The binder covers a patch on an HPr family phosphocarrier protein from Eubacteriales, where helical surfaces meet a strand and its neighboring loops. The patch mixes hydrophobic side chains with polar and charged ones. The binder is an antibody Fv, and its VH and VL chains are each numbered sequentially, not by an antibody convention. Every structure and binding outcome here is a prediction, and none has been measured.

Target sequence: MVTRRIRLETINDVKSFNTKAIHCPYELDLVSGRYKIDGKSIMGIFSLDLSQPIELHLYCEENDPVVKEFDEFAV

Starting design: VH: EVKLLESGGGLVKPGGSLKLSCTASGITLENSVMSWVRQIPEKRLEWVASIIVESRTYYPDSVAGRFTISRDNVRNILYLQMSSLRSEDTALYYCARIDYDDYWGQGTLVTVSS VL: DIVMTQAAFSNPVTLGTSASISCRSTKSIDDEDVPPFLYWYLQKPGQSPQLLIYQNDYRYSGVPNRFSSSGSGTDFTLRISRVEAEDVGVYYCAQISVPSGTFGGGTKLEIK

This is the structural model for those sequences.
Amino acid sequence: MVTRRIRLETINDVKSFNTKAIHCPYELDLVSGRYKIDGKSIMGIFSLDLSQPIELHLYCEENDPVVKEFDEFAV
Amino acid sequence: EVKLLESGGGLVKPGGSLKLSCTASGITLENSVMSWVRQIPEKRLEWVASIIVESRTYYPDSVAGRFTISRDNVRNILYLQMSSLRSEDTALYYCARIDYDDYWGQGTLVTVSS
Amino acid sequence: DIVMTQAAFSNPVTLGTSASISCRSTKSIDDEDVPPFLYWYLQKPGQSPQLLIYQNDYRYSGVPNRFSSSGSGTDFTLRISRVEAEDVGVYYCAQISVPSGTFGGGTKLEIK
């Protein structure tokens, strides 16, 4: 499992993230405080407090090329 | 294989209560965004509840305050508690994950009639 | 709330030709710079709905590329090129967003 700290500041960031997440071959979760949701779910993402950085849990190996798809959101 | 199986439907009088269950296998309901969608015979589909996390649930005005979605993460079961039922709640009730997936059960029929 | 409106019937089509199914919302459901949260489903008799298009732009896994969706704002169209007999059924549009989701009334596709 790979973890990254990310920030989704705008509606465009959320939609761009969600598009990449849906096409990702691995499961992935977003964690904000005690809440953990399916990061492929647009309803789930918009339910989080996005005013602060959140944690991406990507269920793949650290060296998987897919990890770089999410670098644009990293903080 | 993902399977969703609804149960708990039946005939109930107006003003009554009913609890629907959806047993899931092949997916884990914890952290999943899950929904109940109903279909009035020969007519439209209507979204009636979604759960993101236990404290984050959503309902349309037509059922708000009367329906409660919940889940048991240990048993992997989704619930819909319905109260103050009306004749217009008569429908086939589906358990679904529909945000970006296409997982539907076969539905359980609820009939609200005098 | 948002209302999604569809005609109850499409114009009958000849097999192998194209069909279009329209969906209109009472409020804009898109952002100018991002795909709308518009979904298309097909329901055949006795079956659960099956997803065709999600977020207006993406075909669900296994859906042929002869299905596509276009539009923005309040007006959306599902296009089906080279209609086949298996395409007969009722087509629903939906908007799915937080906090609400709404389905259209469905459009029955008919073959001549």

The first round swaps VL isoleucine 96 to leucine and VL serine 97 to threonine, both in CDR-L3. Ile96 packs against target Met43, which Ser97 only grazes. Predicted binding is essentially unaffected, and the starting design stays. Leu96 brushes target Ile42 and Met43, while Thr97 makes no steady contact, so this pair of conservative changes appears tolerable despite looser packing.

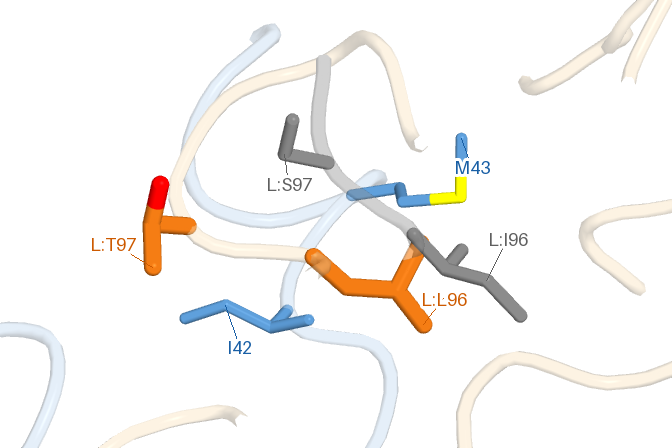
VL Ile96 to Leu and Ser97 to Thr are shown near target Ile42 and Met43, with old side chains gray, new ones orange and target residues blue. In every panel, a dashed line is a polar contact in that particular model; a bond that most other predictions lack is treated as absent in the text.

The next variant combines VH asparagine 31 to lysine in CDR-H1 with VH isoleucine 52 to phenylalanine in CDR-H2. Asn31 shares a backbone hydrogen bond with target Asp38, and Ile52 packs against target Ile37, Met43, Gly44 and Ser47. Modelled binding is on par with the starting design, which is kept. Lys31 retains the backbone bond and adds a salt bridge to target Asp29, while Phe52 holds only Met43 and Ser47. Gains and losses may cancel, but the swaps cannot be judged separately.

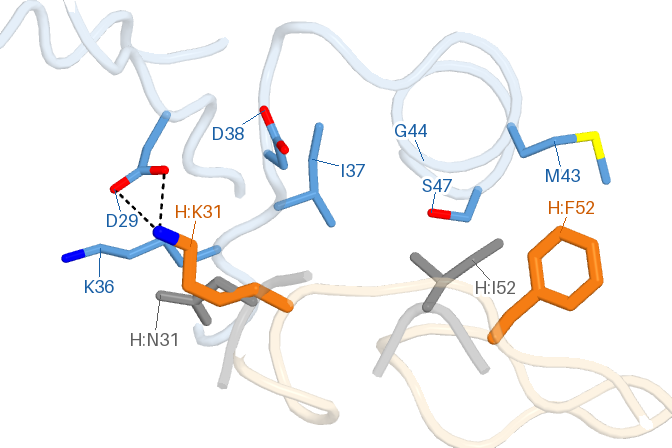
VH Asn31 to Lys and Ile52 to Phe are shown with target Asp29, Lys36, Ile37, Asp38, Met43, Gly44 and Ser47.

VH glutamate 54 to leucine replaces a CDR-H2 residue with no steady target contact. The short version is likely no change in binding, and the swap is set aside. Leu54 packs against target Tyr35, but VH Arg56 loses its hydrogen bond to the backbone of target Ser47. A new hydrophobic contact need not bring a net gain.

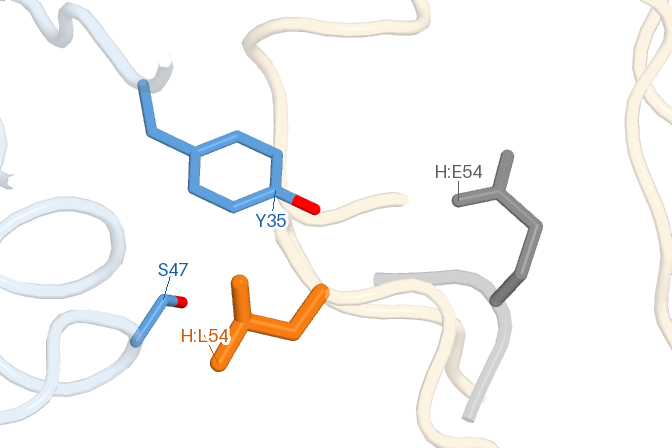
VH Glu54 to Leu is shown with target Tyr35 and Ser47.

VH arginine 56 to glutamine alters the CDR-H2 residue that makes that bond to target Ser47. Computationally, the variant binds comparably to the starting design, and it is not adopted. Gln56 makes no steady contact, while VH Val53 now packs against Ser47. The arginine's bond seems dispensable, perhaps because water can satisfy the same backbone group.

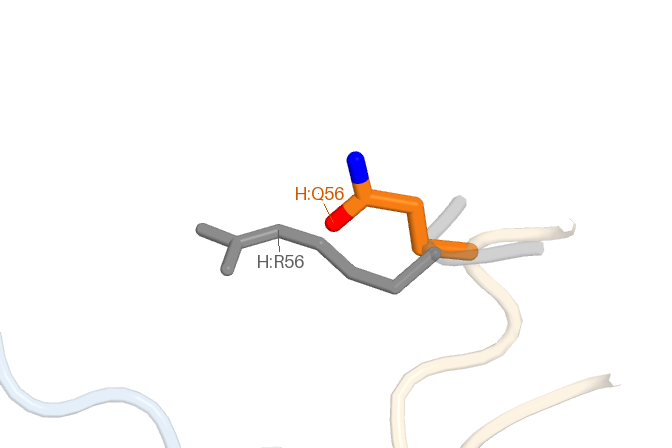
VH Arg56 to Gln is shown, with no target residue near enough to draw.

Next, VH tyrosine 58 to glutamine is examined, at a CDR-H2 position that only skims target Ser47. Binding is predicted to be about the same, and tyrosine stays. Gln58 has no steady contact, suggesting that the ring contributes little from this peripheral position.

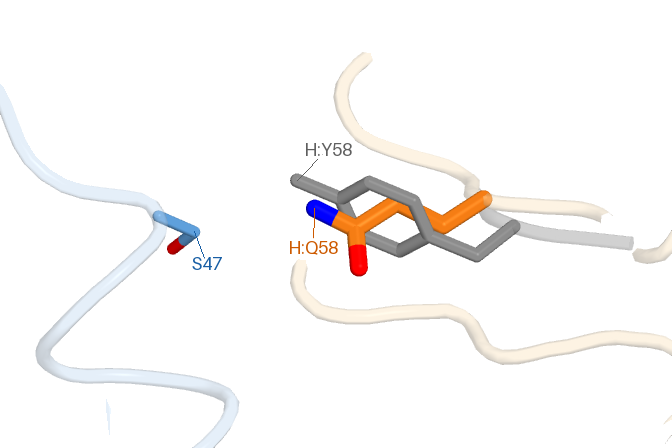
VH Tyr58 to Gln is shown beside target Ser47.

The following variant carries VL aspartate 31 to asparagine in CDR-L1, where the aspartate lightly touches target Ile11, Asn12 and Lys15. Its computed binding matches that of the starting design, which remains in place. Asn31 hydrogen-bonds to Asn12, but giving up a negative charge near Lys15 may offset that gain.

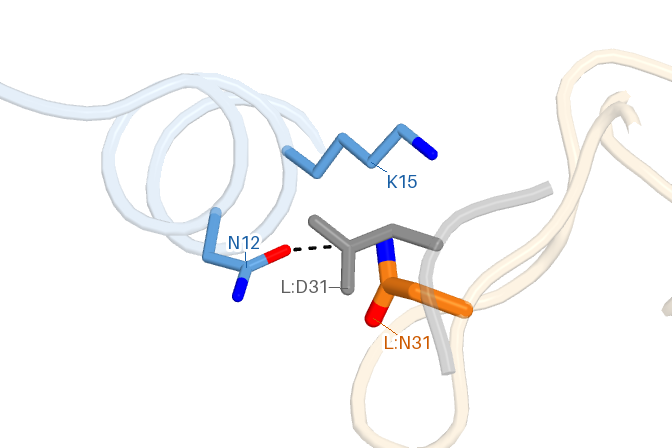
VL Asp31 to Asn is shown with target Asn12 and Lys15.

VL valine 34 to leucine enlarges a CDR-L1 side chain that packs against target Lys15. The likely result is unchanged binding, so valine is kept. Leu34 only brushes target Ile11 and Lys15, and its extra carbon apparently finds no pocket to fill.

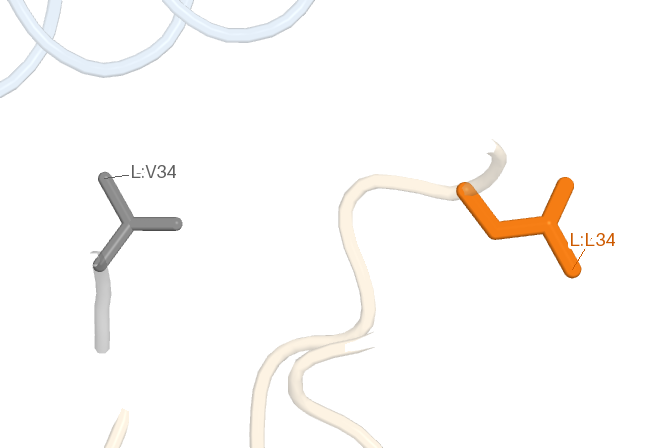
VL Val34 to Leu is shown, with no target residue within drawing range.

VH serine 55 to tyrosine in CDR-H2 comes together with VH aspartate 99 to glutamine in CDR-H3. Ser55 grazes target Tyr35. Asp99 hydrogen-bonds to target Ser41 and to the backbone of Ile42 and Met43, and packs against those same residues. Computationally, this variant binds far less favorably than the starting design, and it is dropped. No reliable bound arrangement emerges, so its contacts cannot be described. A short carboxylate suits the exposed backbone amides at the start of a helix, and a longer, neutral glutamine may fail there. The bulky tyrosine could also be responsible.

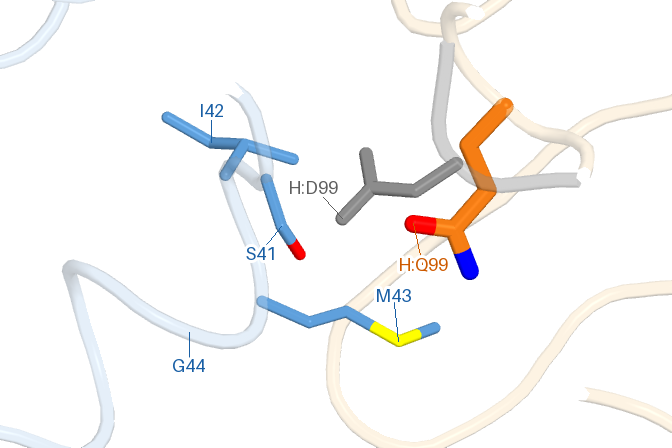
VH Asp99 to Gln is shown with target Ser41, Ile42, Met43 and Gly44.

Another round examines VH methionine 34 to isoleucine in CDR-H1 together with VL glycine 101 to asparagine in CDR-L3. Neither original residue steadily touches the target. Predicted binding is enhanced, and both swaps enter the best design so far. Ile34 still makes no steady contact, and Asn101 just reaches target Met43. Elsewhere, VH Ile98 now packs against Met43, and framework residue VL Tyr54 hydrogen-bonds to target His23. The benefit may come from repositioning neighbors, though neither swap can take sole credit.

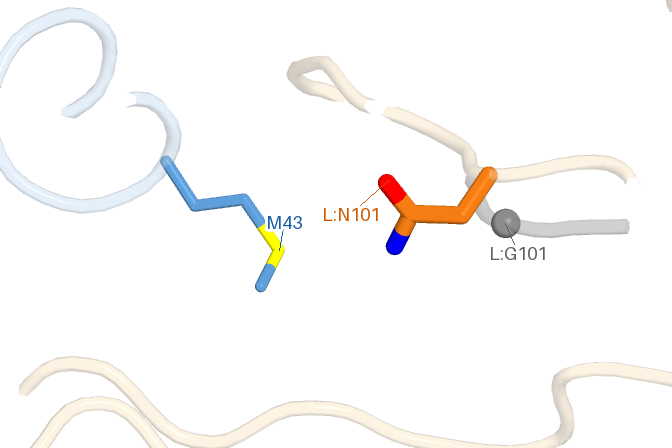
VL Gly101 to Asn is shown beside target Met43.

On this new background, VH isoleucine 52 to threonine changes a residue that packs against target Met43, Gly44 and Ser47. Modelled binding is weaker than that of the best design so far, so isoleucine stays. Thr52 keeps only Ser47. It is branched like isoleucine but smaller and more polar, and probably covers this hydrophobic spot less well.

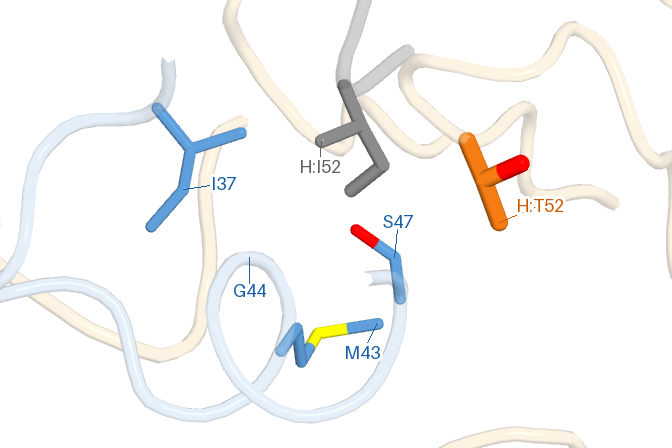
VH Ile52 to Thr is shown with target Ile37, Met43, Gly44 and Ser47.

VH isoleucine 52 to asparagine changes the same residue, with the same starting contacts. In short, binding is likely worse, and the swap is discarded. Asn52 also retains only target Ser47. Both polar replacements lose target Met43, whereas phenylalanine keeps it in the earlier neutral pair, which suggests a preference for hydrophobic bulk here.

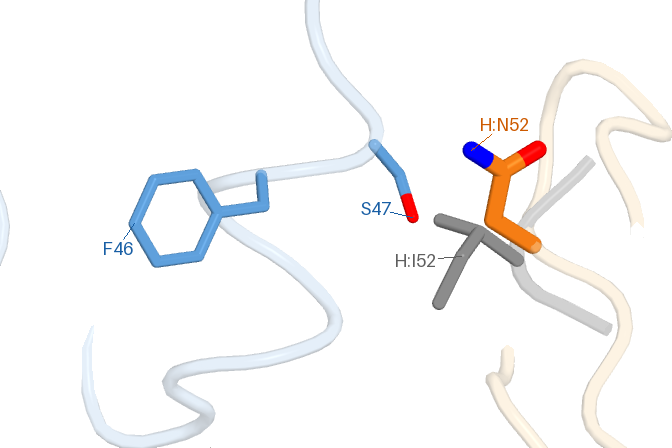
VH Ile52 to Asn is shown with target Phe46 and Ser47.

VL proline 36 to alanine changes a CDR-L1 residue in slight contact with target Lys15. Computationally, the variant binds more favorably than the best design so far and takes its place. Ala36 only skims target Phe46, but its neighbors gain. VL Asp30 forms a salt bridge with Lys15, VL Glu32 hydrogen-bonds to target Asn12, and VL Phe37 packs against target Ile11. Removing proline's backbone constraint may let this acidic loop settle against the helix.

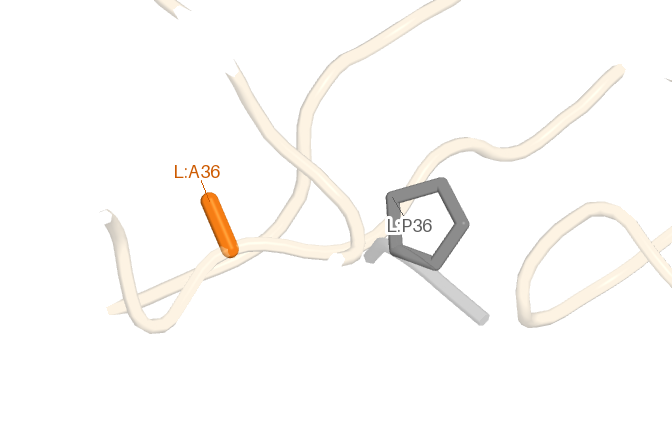
VL Pro36 to Ala is shown, with no target residue close enough to include.

Next comes VL proline 99 to threonine, at a CDR-L3 position without steady target contact. Binding is predicted to be enhanced, and the swap is carried forward. Thr99 makes no steady contact either, but the binder shifts on the target. VH Glu30 gains a salt bridge to target Arg34, and VH Val53 packs against target Ile37 and Ser47. Some contacts go, including the bond from VH Asp99 to the backbone of target Ile42. The effect is presumably indirect, through loop shape, and the contacts alone do not explain the net gain.

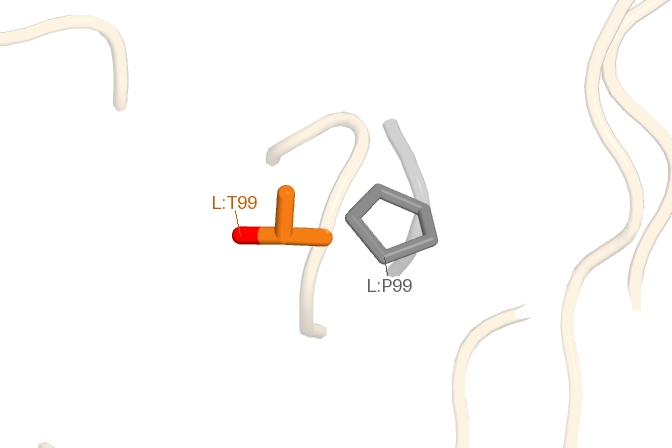
VL Pro99 to Thr is shown, with no target residue near enough to appear.

The next variant pairs VH asparagine 31 to tyrosine with VH valine 53 to aspartate. Asn31 now lightly touches target Tyr35, Lys36 and Ile37, while Val53, in CDR-H2, packs against target Tyr35, Ile37 and Ser47. Computed binding is far weaker than that of the best design so far, and both swaps are rejected. Tyr31 packs against Lys36, but Asp53 merely grazes Tyr35, and the salt bridge from VH Glu30 to target Arg34 disappears. Placing a charge against a largely hydrophobic patch is a plausible cause, although the tyrosine may share the blame.

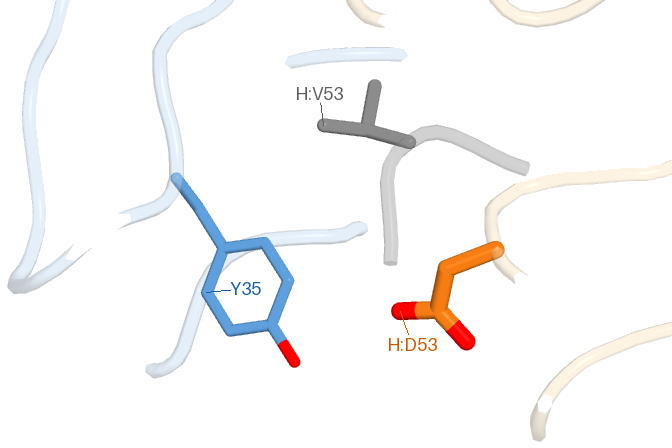
VH Val53 to Asp is shown beside target Tyr35.

VH isoleucine 98 to leucine alters a CDR-H3 residue that now only brushes target Met43. The short version is likely no change in binding, and isoleucine remains. Leu98 makes the same slight contact, as suits a side chain of equal size and similar chemistry. New hydrogen bonds elsewhere, to target Asn12 and the backbone of Lys36, bring no evident benefit.

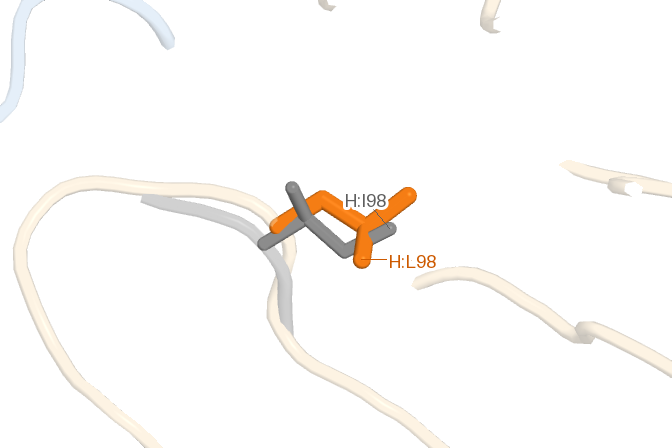
VH Ile98 to Leu is shown, with no target residue close enough to draw.

VH glutamate 30 to valine replaces the CDR-H1 residue that forms the salt bridge with target Arg34. Computationally, the variant binds comparably to the best design so far, which is retained. Val30 makes no steady contact. The bridge therefore seems to add little, as is common for charge pairs exposed to water.

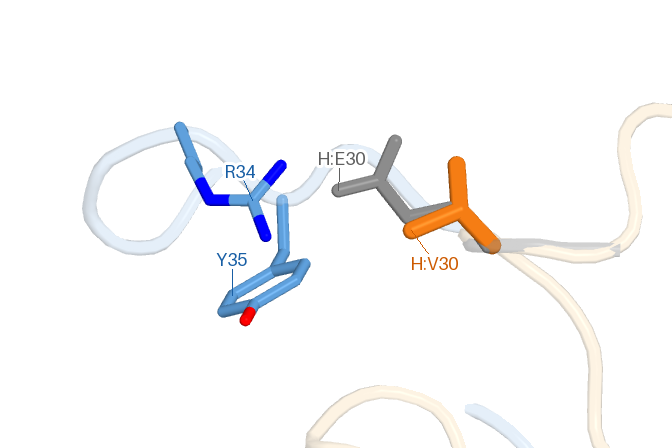
VH Glu30 to Val is shown with target Arg34 and Tyr35.

VL phenylalanine 37 to proline is examined at a CDR-L1 position that packs against target Lys15, Ile42, Met43 and Phe46. Predicted binding is greatly diminished, and phenylalanine stays. Pro37 makes no steady contact. VL Asp31 and Val34 also lose their backbone hydrogen bonds to Lys15, and VL Pro35 leaves target Ile11. The swap probably both empties a hydrophobic site and distorts the loop.

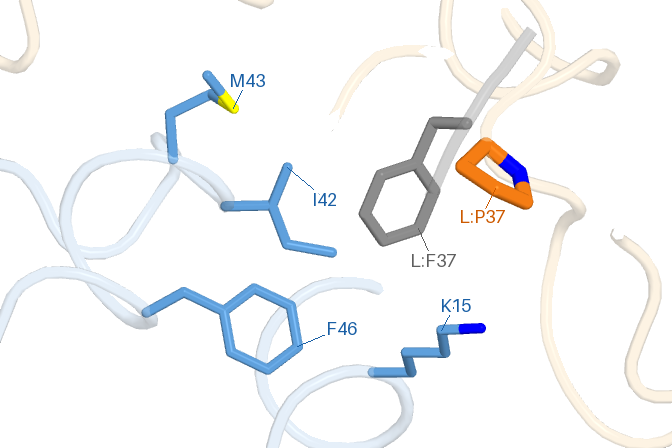
VL Phe37 to Pro is shown with target Lys15, Ile42, Met43 and Phe46.

The best design overall carries VH methionine 34 to isoleucine, VL proline 36 to alanine, VL proline 99 to threonine and VL glycine 101 to asparagine. It is predicted to bind far better than the starting design, with a confidently modelled interface.

Final design: VH: EVKLLESGGGLVKPGGSLKLSCTASGITLENSVISWVRQIPEKRLEWVASIIVESRTYYPDSVAGRFTISRDNVRNILYLQMSSLRSEDTALYYCARIDYDDYWGQGTLVTVSS VL: DIVMTQAAFSNPVTLGTSASISCRSTKSIDDEDVPAFLYWYLQKPGQSPQLLIYQNDYRYSGVPNRFSSSGSGTDFTLRISRVEAEDVGVYYCAQISVTSNTFGGGTKLEIK

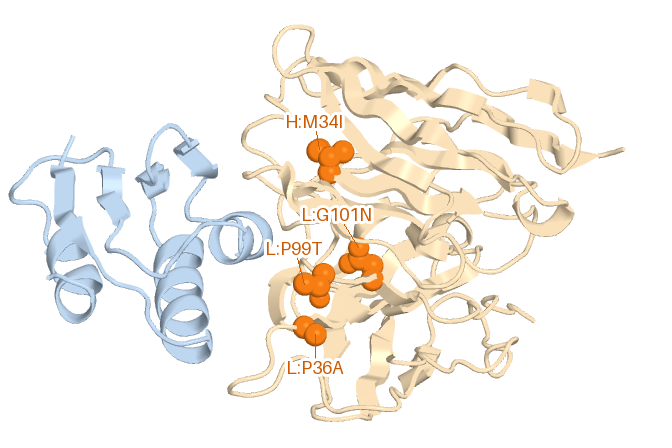
The whole final complex is shown with the target pale blue, the binder pale orange and the side chains that differ from the start as orange spheres.

The predictions favor a binder that covers target Ile42, Met43 and Phe46 with hydrophobic side chains. Aromatic VL Phe37 has the clearest support, with VL Ile96 and Val98 and VH Val33 packing around Met43. They also favor a hydrophobic residue at VH 52, although its packing in the final pose narrows to target Ser47. Less certainly, they favor a nonpolar residue at VH 53, facing target Tyr35 and Ile37, and aspartate at VH 99, bonded to target Ser41. VH Tyr100 bonds to target Asp38 and VL Gln55 to target Asn18, but neither is tested by a swap.

The predicted gains come from positions with little direct contact, including the replacement of prolines at VL 36 and 99, which seems to help neighboring residues fit. Adding or removing peripheral salt bridges and hydrogen bonds changes little. The choices to avoid are small polar side chains at VH 52, proline at VL 37, and the pairings of VH Tyr55 with Gln99 and VH Tyr31 with Asp53.